Q: The target is nitrate reductase, possibly a single domain of it: MTARANPLARSGSTIVSKARLLKHWTRELLALREDEIVSVNEIACVQPDCPPKETVILVLSASGKTRQFSIHQALLDIERDDIVRAVAANPP

The starting binder is a nanobody: QLQLVESGGGLVQAGGSMRLSCAASGSILRSLIGWHRQAPGKQRELVAAILRDVTVYDDSVKGRFTISRDNTKNTVYLQMNSLKVEDTAVYYCARIGSEYNDWYVYWGQGTQVTVSS

Folding the sequences together gives this model.
Amino acid sequence: MTARANPLARSGSTIVSKARLLKHWTRELLALREDEIVSVNEIACVQPDCPPKETVILVLSASGKTRQFSIHQALLDIERDDIVRAVAANPP
Amino acid sequence: QLQLVESGGGLVQAGGSMRLSCAASGSILRSLIGWHRQAPGKQRELVAAILRDVTVYDDSVKGRFTISRDNTKNTVYLQMNSLKVEDTAVYYCARIGSEYNDWYVYWGQGTQVTVSS
């Protein structure tokens, strides 16, 4: 029997693991190159009718162009579908 | 360059059904394909999108619209059921991508959907 702890047992560890997953999903879904940078940040959402937190995904291309996707959900609540929706809703 | 051609629009009574097609001139296997719509005097808005095995929908169409893809025909479909007058719009197919140093969107010409009461 493995008594291995759930890798999501600690909040800080869970947030780090989820942020890595969001970056991975973003890179995979958008077929990003190795020299493109993905940043994932959780910030306070100050707008009415917004959850207390929102997540911002920033993609910086090698050319210096950026794309920003705001998801009105806390980082831990975001799933792969949410990234696809954010990208689809904000075409260049 | 890549072309997208929408078809299947027209006039339909409220409560009816209609299927839109978006035929691409090239492979859509790994492309993000979306349906957007624009009603008169309104901004273009996302309706549904498909990328690989993921489908997403605007809340206003969930349960009524279904997006699907046929990779052998390079075609994306939007099945629209239980149509409402407020679904009246020009429907556009879009391909959104990020390839080698650039972000792009390719829009189709649009197909009119008119839902009469």

How does it sit?

A: The poses and binding effects described here are all predicted, not measured. Binder Leu32, Leu46, Leu51, Val54 and Val56 cover a helical target patch around Val84, Val87 and Ala88. In the binder's CDR3 loop, Ile96 and Val105 meet target Pro91, while Trp103 lies among target Leu30, Val59, Arg67, Phe69 and Pro92. Salt bridges join binder Asp53 to target Arg80 and binder Asp102 to target Lys65.

Q: What does changing binder Asp53 to Tyr in CDR2 do?

A: It is predicted to weaken binding. The neutral ring gives up the salt bridge to target Arg80 and finds no lasting partner. The starting design remains the parent, the best so far, on which each mutant is built.

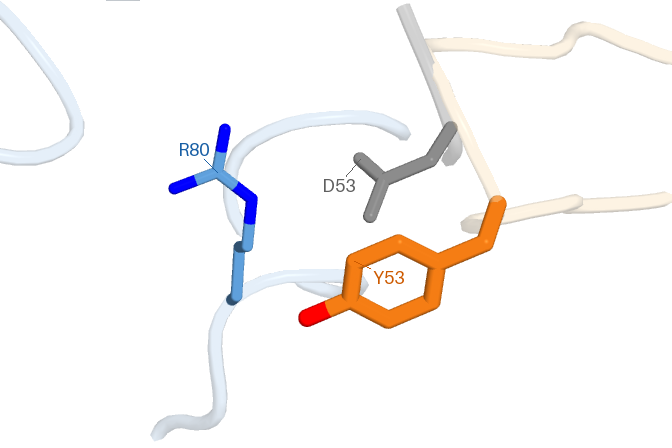
Asp53 to Tyr beside target Arg80, with the old side chain gray, the new one orange and the target blue. Each close-up shows one of several predicted models, with close polar atoms joined by dashes; the text goes by what most predictions agree on, which may be fewer bonds.

Q: What about Ile33 to Met in CDR1 with Tyr100 to Ala in CDR3?

A: Predicted binding is reduced. Neither original residue holds the target steadily, and Ala100 only grazes target Ala31. The binder loses contacts elsewhere, with target Leu30, Lys65 and Pro91, suggesting an indirect effect on CDR3 from either replacement or both.

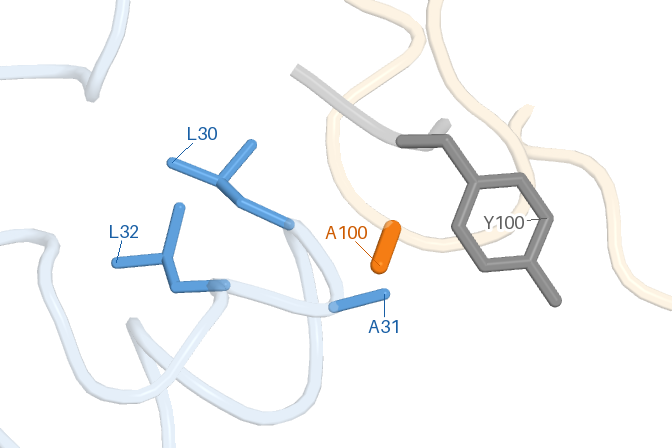
Tyr100 to Ala near target Leu30, Ala31 and Leu32, with the old binder overlaid on the new pose.

Q: And Leu32 to Ile in CDR1 with Val56 to Asp in CDR2?

A: This mutant is expected to be a far weaker binder, with no reliable pose. In the parent, Leu32 rests on target Val87 and Ala88, and Val56 on target Asp81, Val84 and Arg85. Altered branching could spoil the fit, as could an acid beside target Asp81.

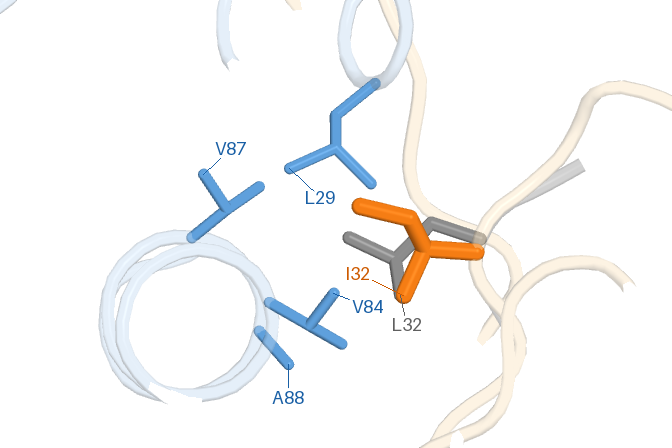
Leu32 to Ile with target Leu29, Val84, Val87 and Ala88.

Q: How about Asn101 to Glu with Val105 to Ile, both in CDR3?

A: The pair is predicted to be very harmful. Binder Asn101 originally skims target Arg33, Ala62 and Ser63, while Val105 sits against target Pro91 and Pro92. The mutant cannot be placed with confidence, so the roles of added charge and added bulk stay unresolved.

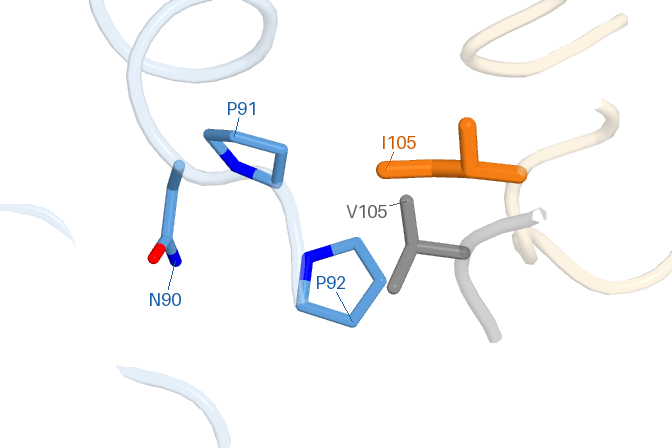
Val105 to Ile with target Asn90, Pro91 and Pro92.

Q: What happens with Ile96 to Asn and Asn101 to Gly in that loop?

A: They are predicted to weaken binding. Binder position 96 trades packing on target Ala88 and Pro91 for a hydrogen bond to target Arg67, and the Gly101 backbone bonds to target Ser61. The new polar contacts may not repay the lost packing, or glycine may loosen the loop.

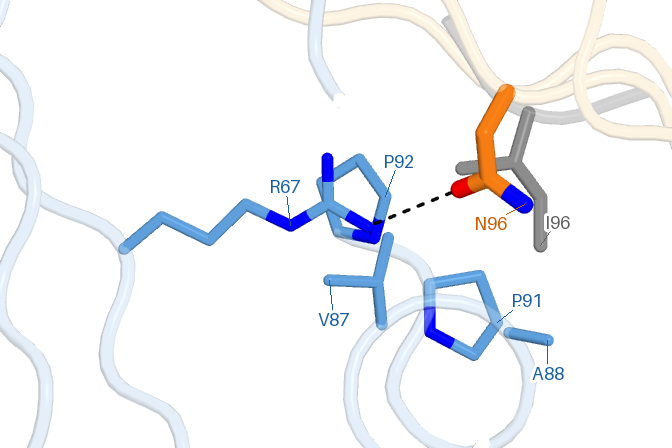
Ile96 to Asn with target Arg67, Ala88 and Pro91.

Q: And Ile96 to Gln with Ser98 to Arg, also in CDR3?

A: Predicted binding is improved, and this mutant becomes the parent. Binder Gln96 hydrogen-bonds to target Arg67 and the backbone of target Val87 and Ala88, and seems long enough to lie against target Pro91 and Pro92 too. Where Ser98 made only glancing contact, Arg98 forms a salt bridge with target Glu36, despite positive target Arg33 nearby. Neither replacement can be credited alone.

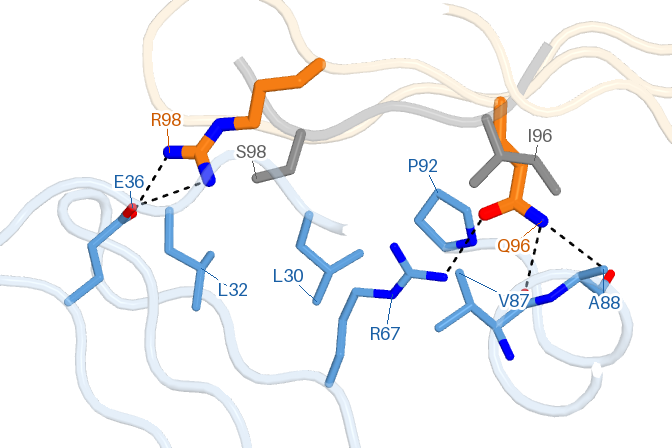
Ile96 to Gln and Ser98 to Arg with target Glu36, Arg67, Val87 and Ala88.

Q: On that parent, what does Asn101 to Thr do?

A: Predicted binding is essentially unchanged, so the parent stays. A hydrogen bond to target Arg33 gives way to packing on target Ala62 and a backbone hydrogen bond to target Ser63, apparently an even exchange.

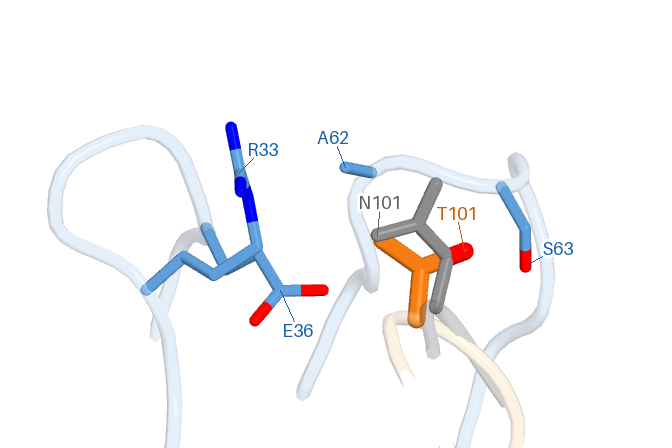
Asn101 to Thr with target Arg33, Ala62 and Ser63.

Q: What about binder Leu32 to Val?

A: It is predicted to weaken binding greatly. The pose shifts, and the residue leaves target Val87 and Ala88 for target Ser39. Leucine's particular shape probably helps seat the binder on the helix.

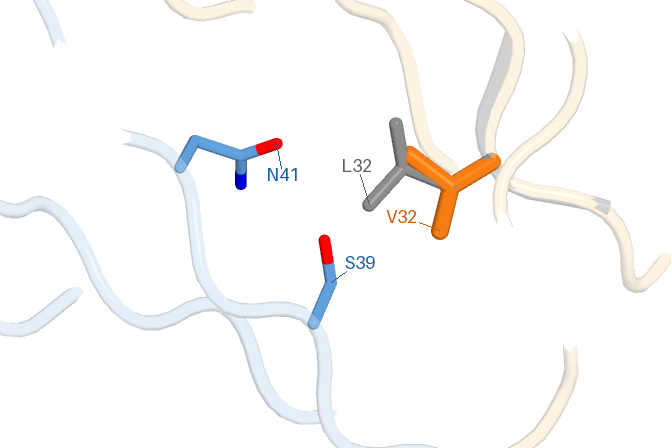
Leu32 to Val near target Ser39 and Asn41, with the old binder overlaid on the new pose.

Q: And Ala49 to Val in CDR2 with Tyr104 to Phe in CDR3?

A: Predicted binding is sharply reduced, and no dependable pose emerges. The parent's Ala49 just brushes target Ala88, as its Tyr104 does target Pro92. Such light contacts do not explain the loss.

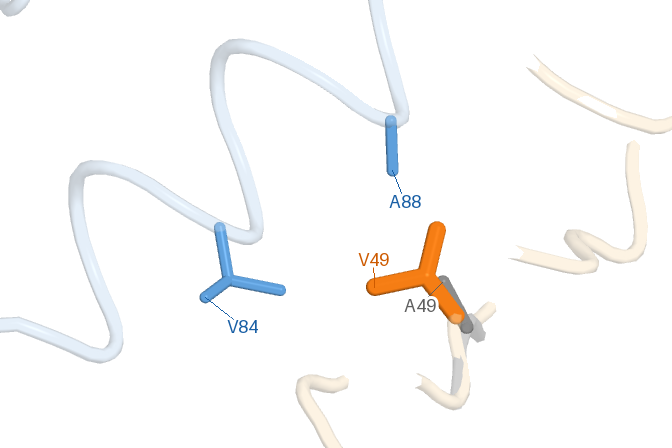
Ala49 to Val near target Val84 and Ala88, overlaid on the parent's pose.

Q: What if Tyr104 to Phe comes with Arg98 to Lys?

A: This too is expected to be a much weaker binder, with an uncertain pose. Lysine keeps the charge but may not reproduce arginine's bridge to target Glu36. Phe104 is also suspect, being common to both mutants, though neither isolates it.

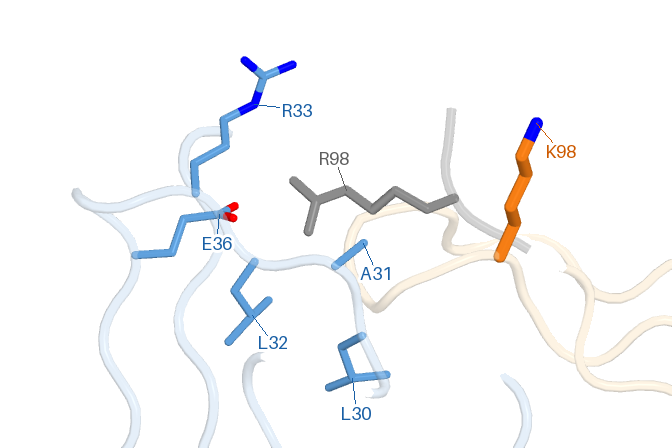
Arg98 to Lys near target Arg33 and Glu36, overlaid on the parent's pose.

Q: How does Asn101 to Glu fare with Trp103 to Asn?

A: The combination is predicted to be very harmful, leaving no trustworthy pose. The parent's Asn101 bonds to target Arg33, and its Trp103 spreads over target Leu30, Leu32, Val59, Ser61, Arg67 and Pro92. A small amide is unlikely to fill that space, but Glu101 may share the blame.

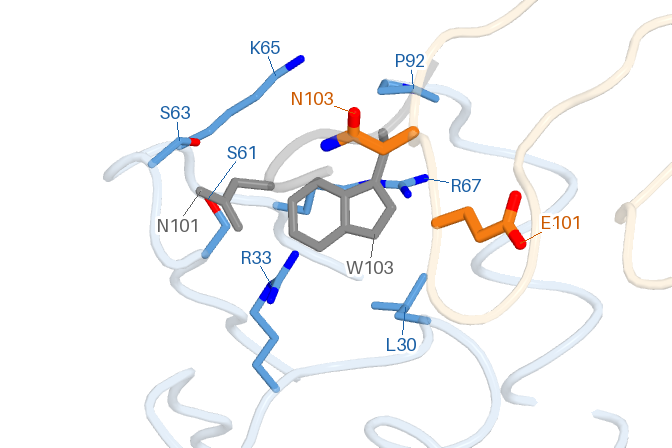
Trp103 to Asn and Asn101 to Glu near target Leu30, Arg33, Arg67 and Pro92, overlaid on the parent's pose.

Q: And Asp102 to Glu in CDR3?

A: It is predicted to be harmless, but is not kept. Aspartate only skirts target Ser63 and Lys65 in this parent, while the longer glutamate leans on that lysine without evident benefit.

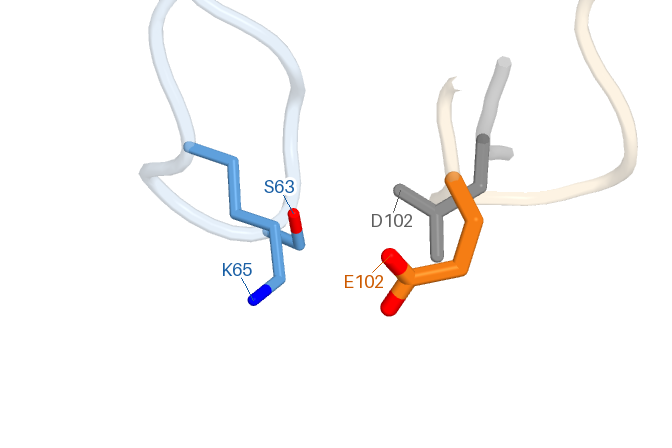
Asp102 to Glu with target Ser63 and Lys65.

Q: What does binder Leu32 to Asp do?

A: Predicted binding is greatly reduced, and the binder has no convincing placement. Nonpolar target Val87 and Ala88, which leucine covers, presumably cannot compensate a carboxylate for leaving water.

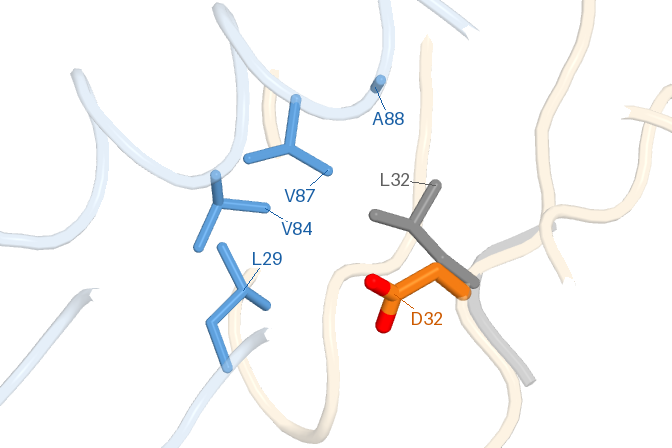
Leu32 to Asp near target Val87 and Ala88, overlaid on the parent's pose.

Q: And Tyr100 to Asp?

A: Predicted binding is about the same, and the parent stays. A backbone hydrogen bond to target Arg33 disappears, suggesting that neither it nor the ring matters much here.

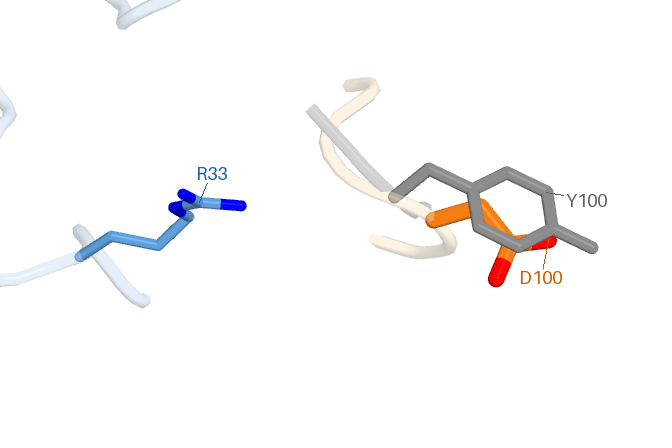
Tyr100 to Asp with target Arg33.

Q: What about Tyr104 to Lys?

A: It is predicted to strengthen binding and joins the parent. Tyrosine hardly reaches target Pro92, and lysine sits near the like charge of target Lys65, so its own contacts do not explain the gain. The effect may be indirect: binder Trp103 picks up target Leu29 and Val87, although it and binder Gln96 lose other contacts.

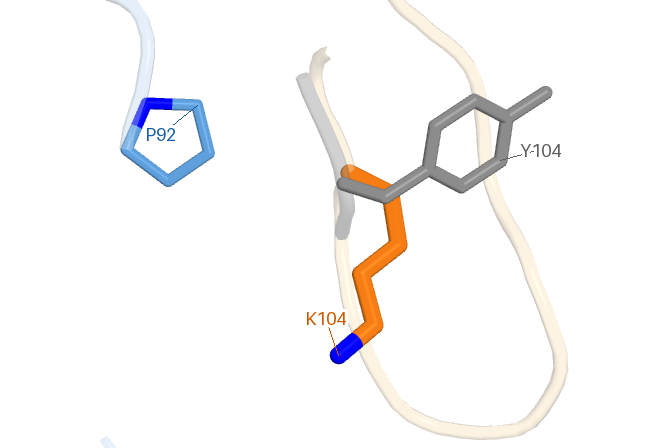
Tyr104 to Lys with target Pro92.

Q: From there, what do Leu32 to Val and Val105 to Trp do?

A: Together they are predicted to weaken binding severely. Binder Val32 still meets target Val87 and Ala88, while Trp105 keeps target Pro91 but exchanges Pro92 for those same helix residues. Binder Gln96 loses its hold on target Ala88 and Pro91, perhaps through crowding. However, Val32 alone is already predicted to be very harmful in the previous parent.

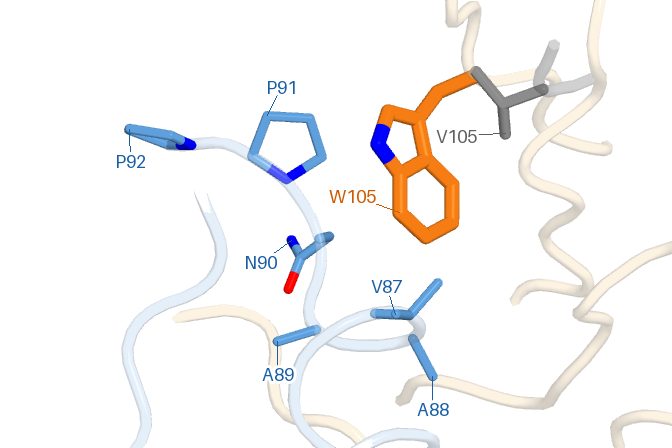
Val105 to Trp with target Val87, Ala88, Pro91 and Pro92.

Q: And Leu51 to Tyr in CDR2 with Trp103 to Tyr?

A: The pair is predicted to be harmless, and the parent stays. Binder Tyr51 keeps target Leu29 and adds Val84. Binder Tyr103 retains target Leu30, Arg67 and Pro92 but loses Leu29 and Val87.

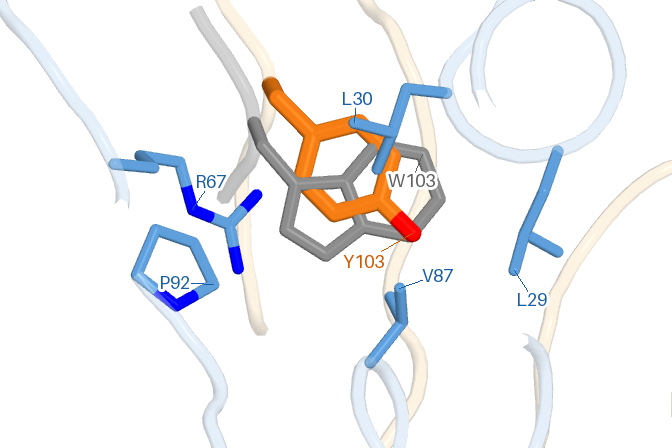
Trp103 to Tyr with target Leu29, Leu30, Arg67, Val87 and Pro92.

Q: What about Leu51 to Tyr alone?

A: Predicted binding is again roughly unchanged, so it is not carried forward. The ring adds target Val84 and binder Asp53 regains its bridge to target Arg80, while binder Asp102 and Trp103 shed contacts. This suggests that Tyr103 is itself tolerated, at least alongside Tyr51.

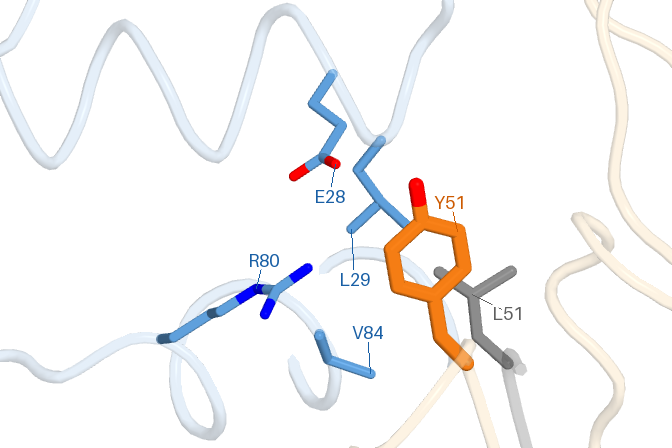
Leu51 to Tyr with target Glu28, Leu29, Arg80 and Val84.

Q: Which design comes out best overall?

A: The one carrying Ile96 to Gln, Ser98 to Arg and Tyr104 to Lys. It has a confidently modelled interface and is expected to be a far stronger binder than the start: QLQLVESGGGLVQAGGSMRLSCAASGSILRSLIGWHRQAPGKQRELVAAILRDVTVYDDSVKGRFTISRDNTKNTVYLQMNSLKVEDTAVYYCARQGREYNDWKVYWGQGTQVTVSS

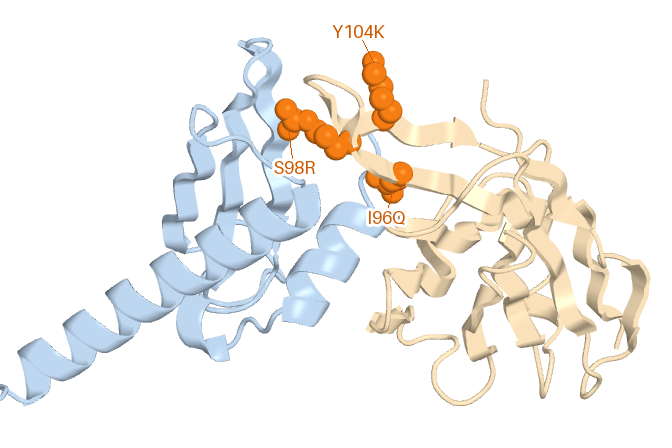
The whole final complex, with the target pale blue, the binder pale orange and the changed side chains as orange spheres.

Q: What does this target want from a binder?

A: The predictions favor nonpolar cover for the target helix around Val84, Val87 and Ala88, especially from binder Leu32, with Val56 alongside and Val105 against the target's prolines. They favor an aromatic ring at binder position 103, lysine at 104, and Gln96 together with Arg98, reaching the target's backbone and Glu36. Aspartate is preferred to tyrosine at binder position 53, while Asp100, Thr101, Glu102 and Tyr51 are each tolerated.

They argue most clearly against shortening or charging binder Leu32. Binder Asp56, Glu101, Asn103, Phe104 and larger residues at 105 also deserve caution, though their predicted losses all come from paired replacements.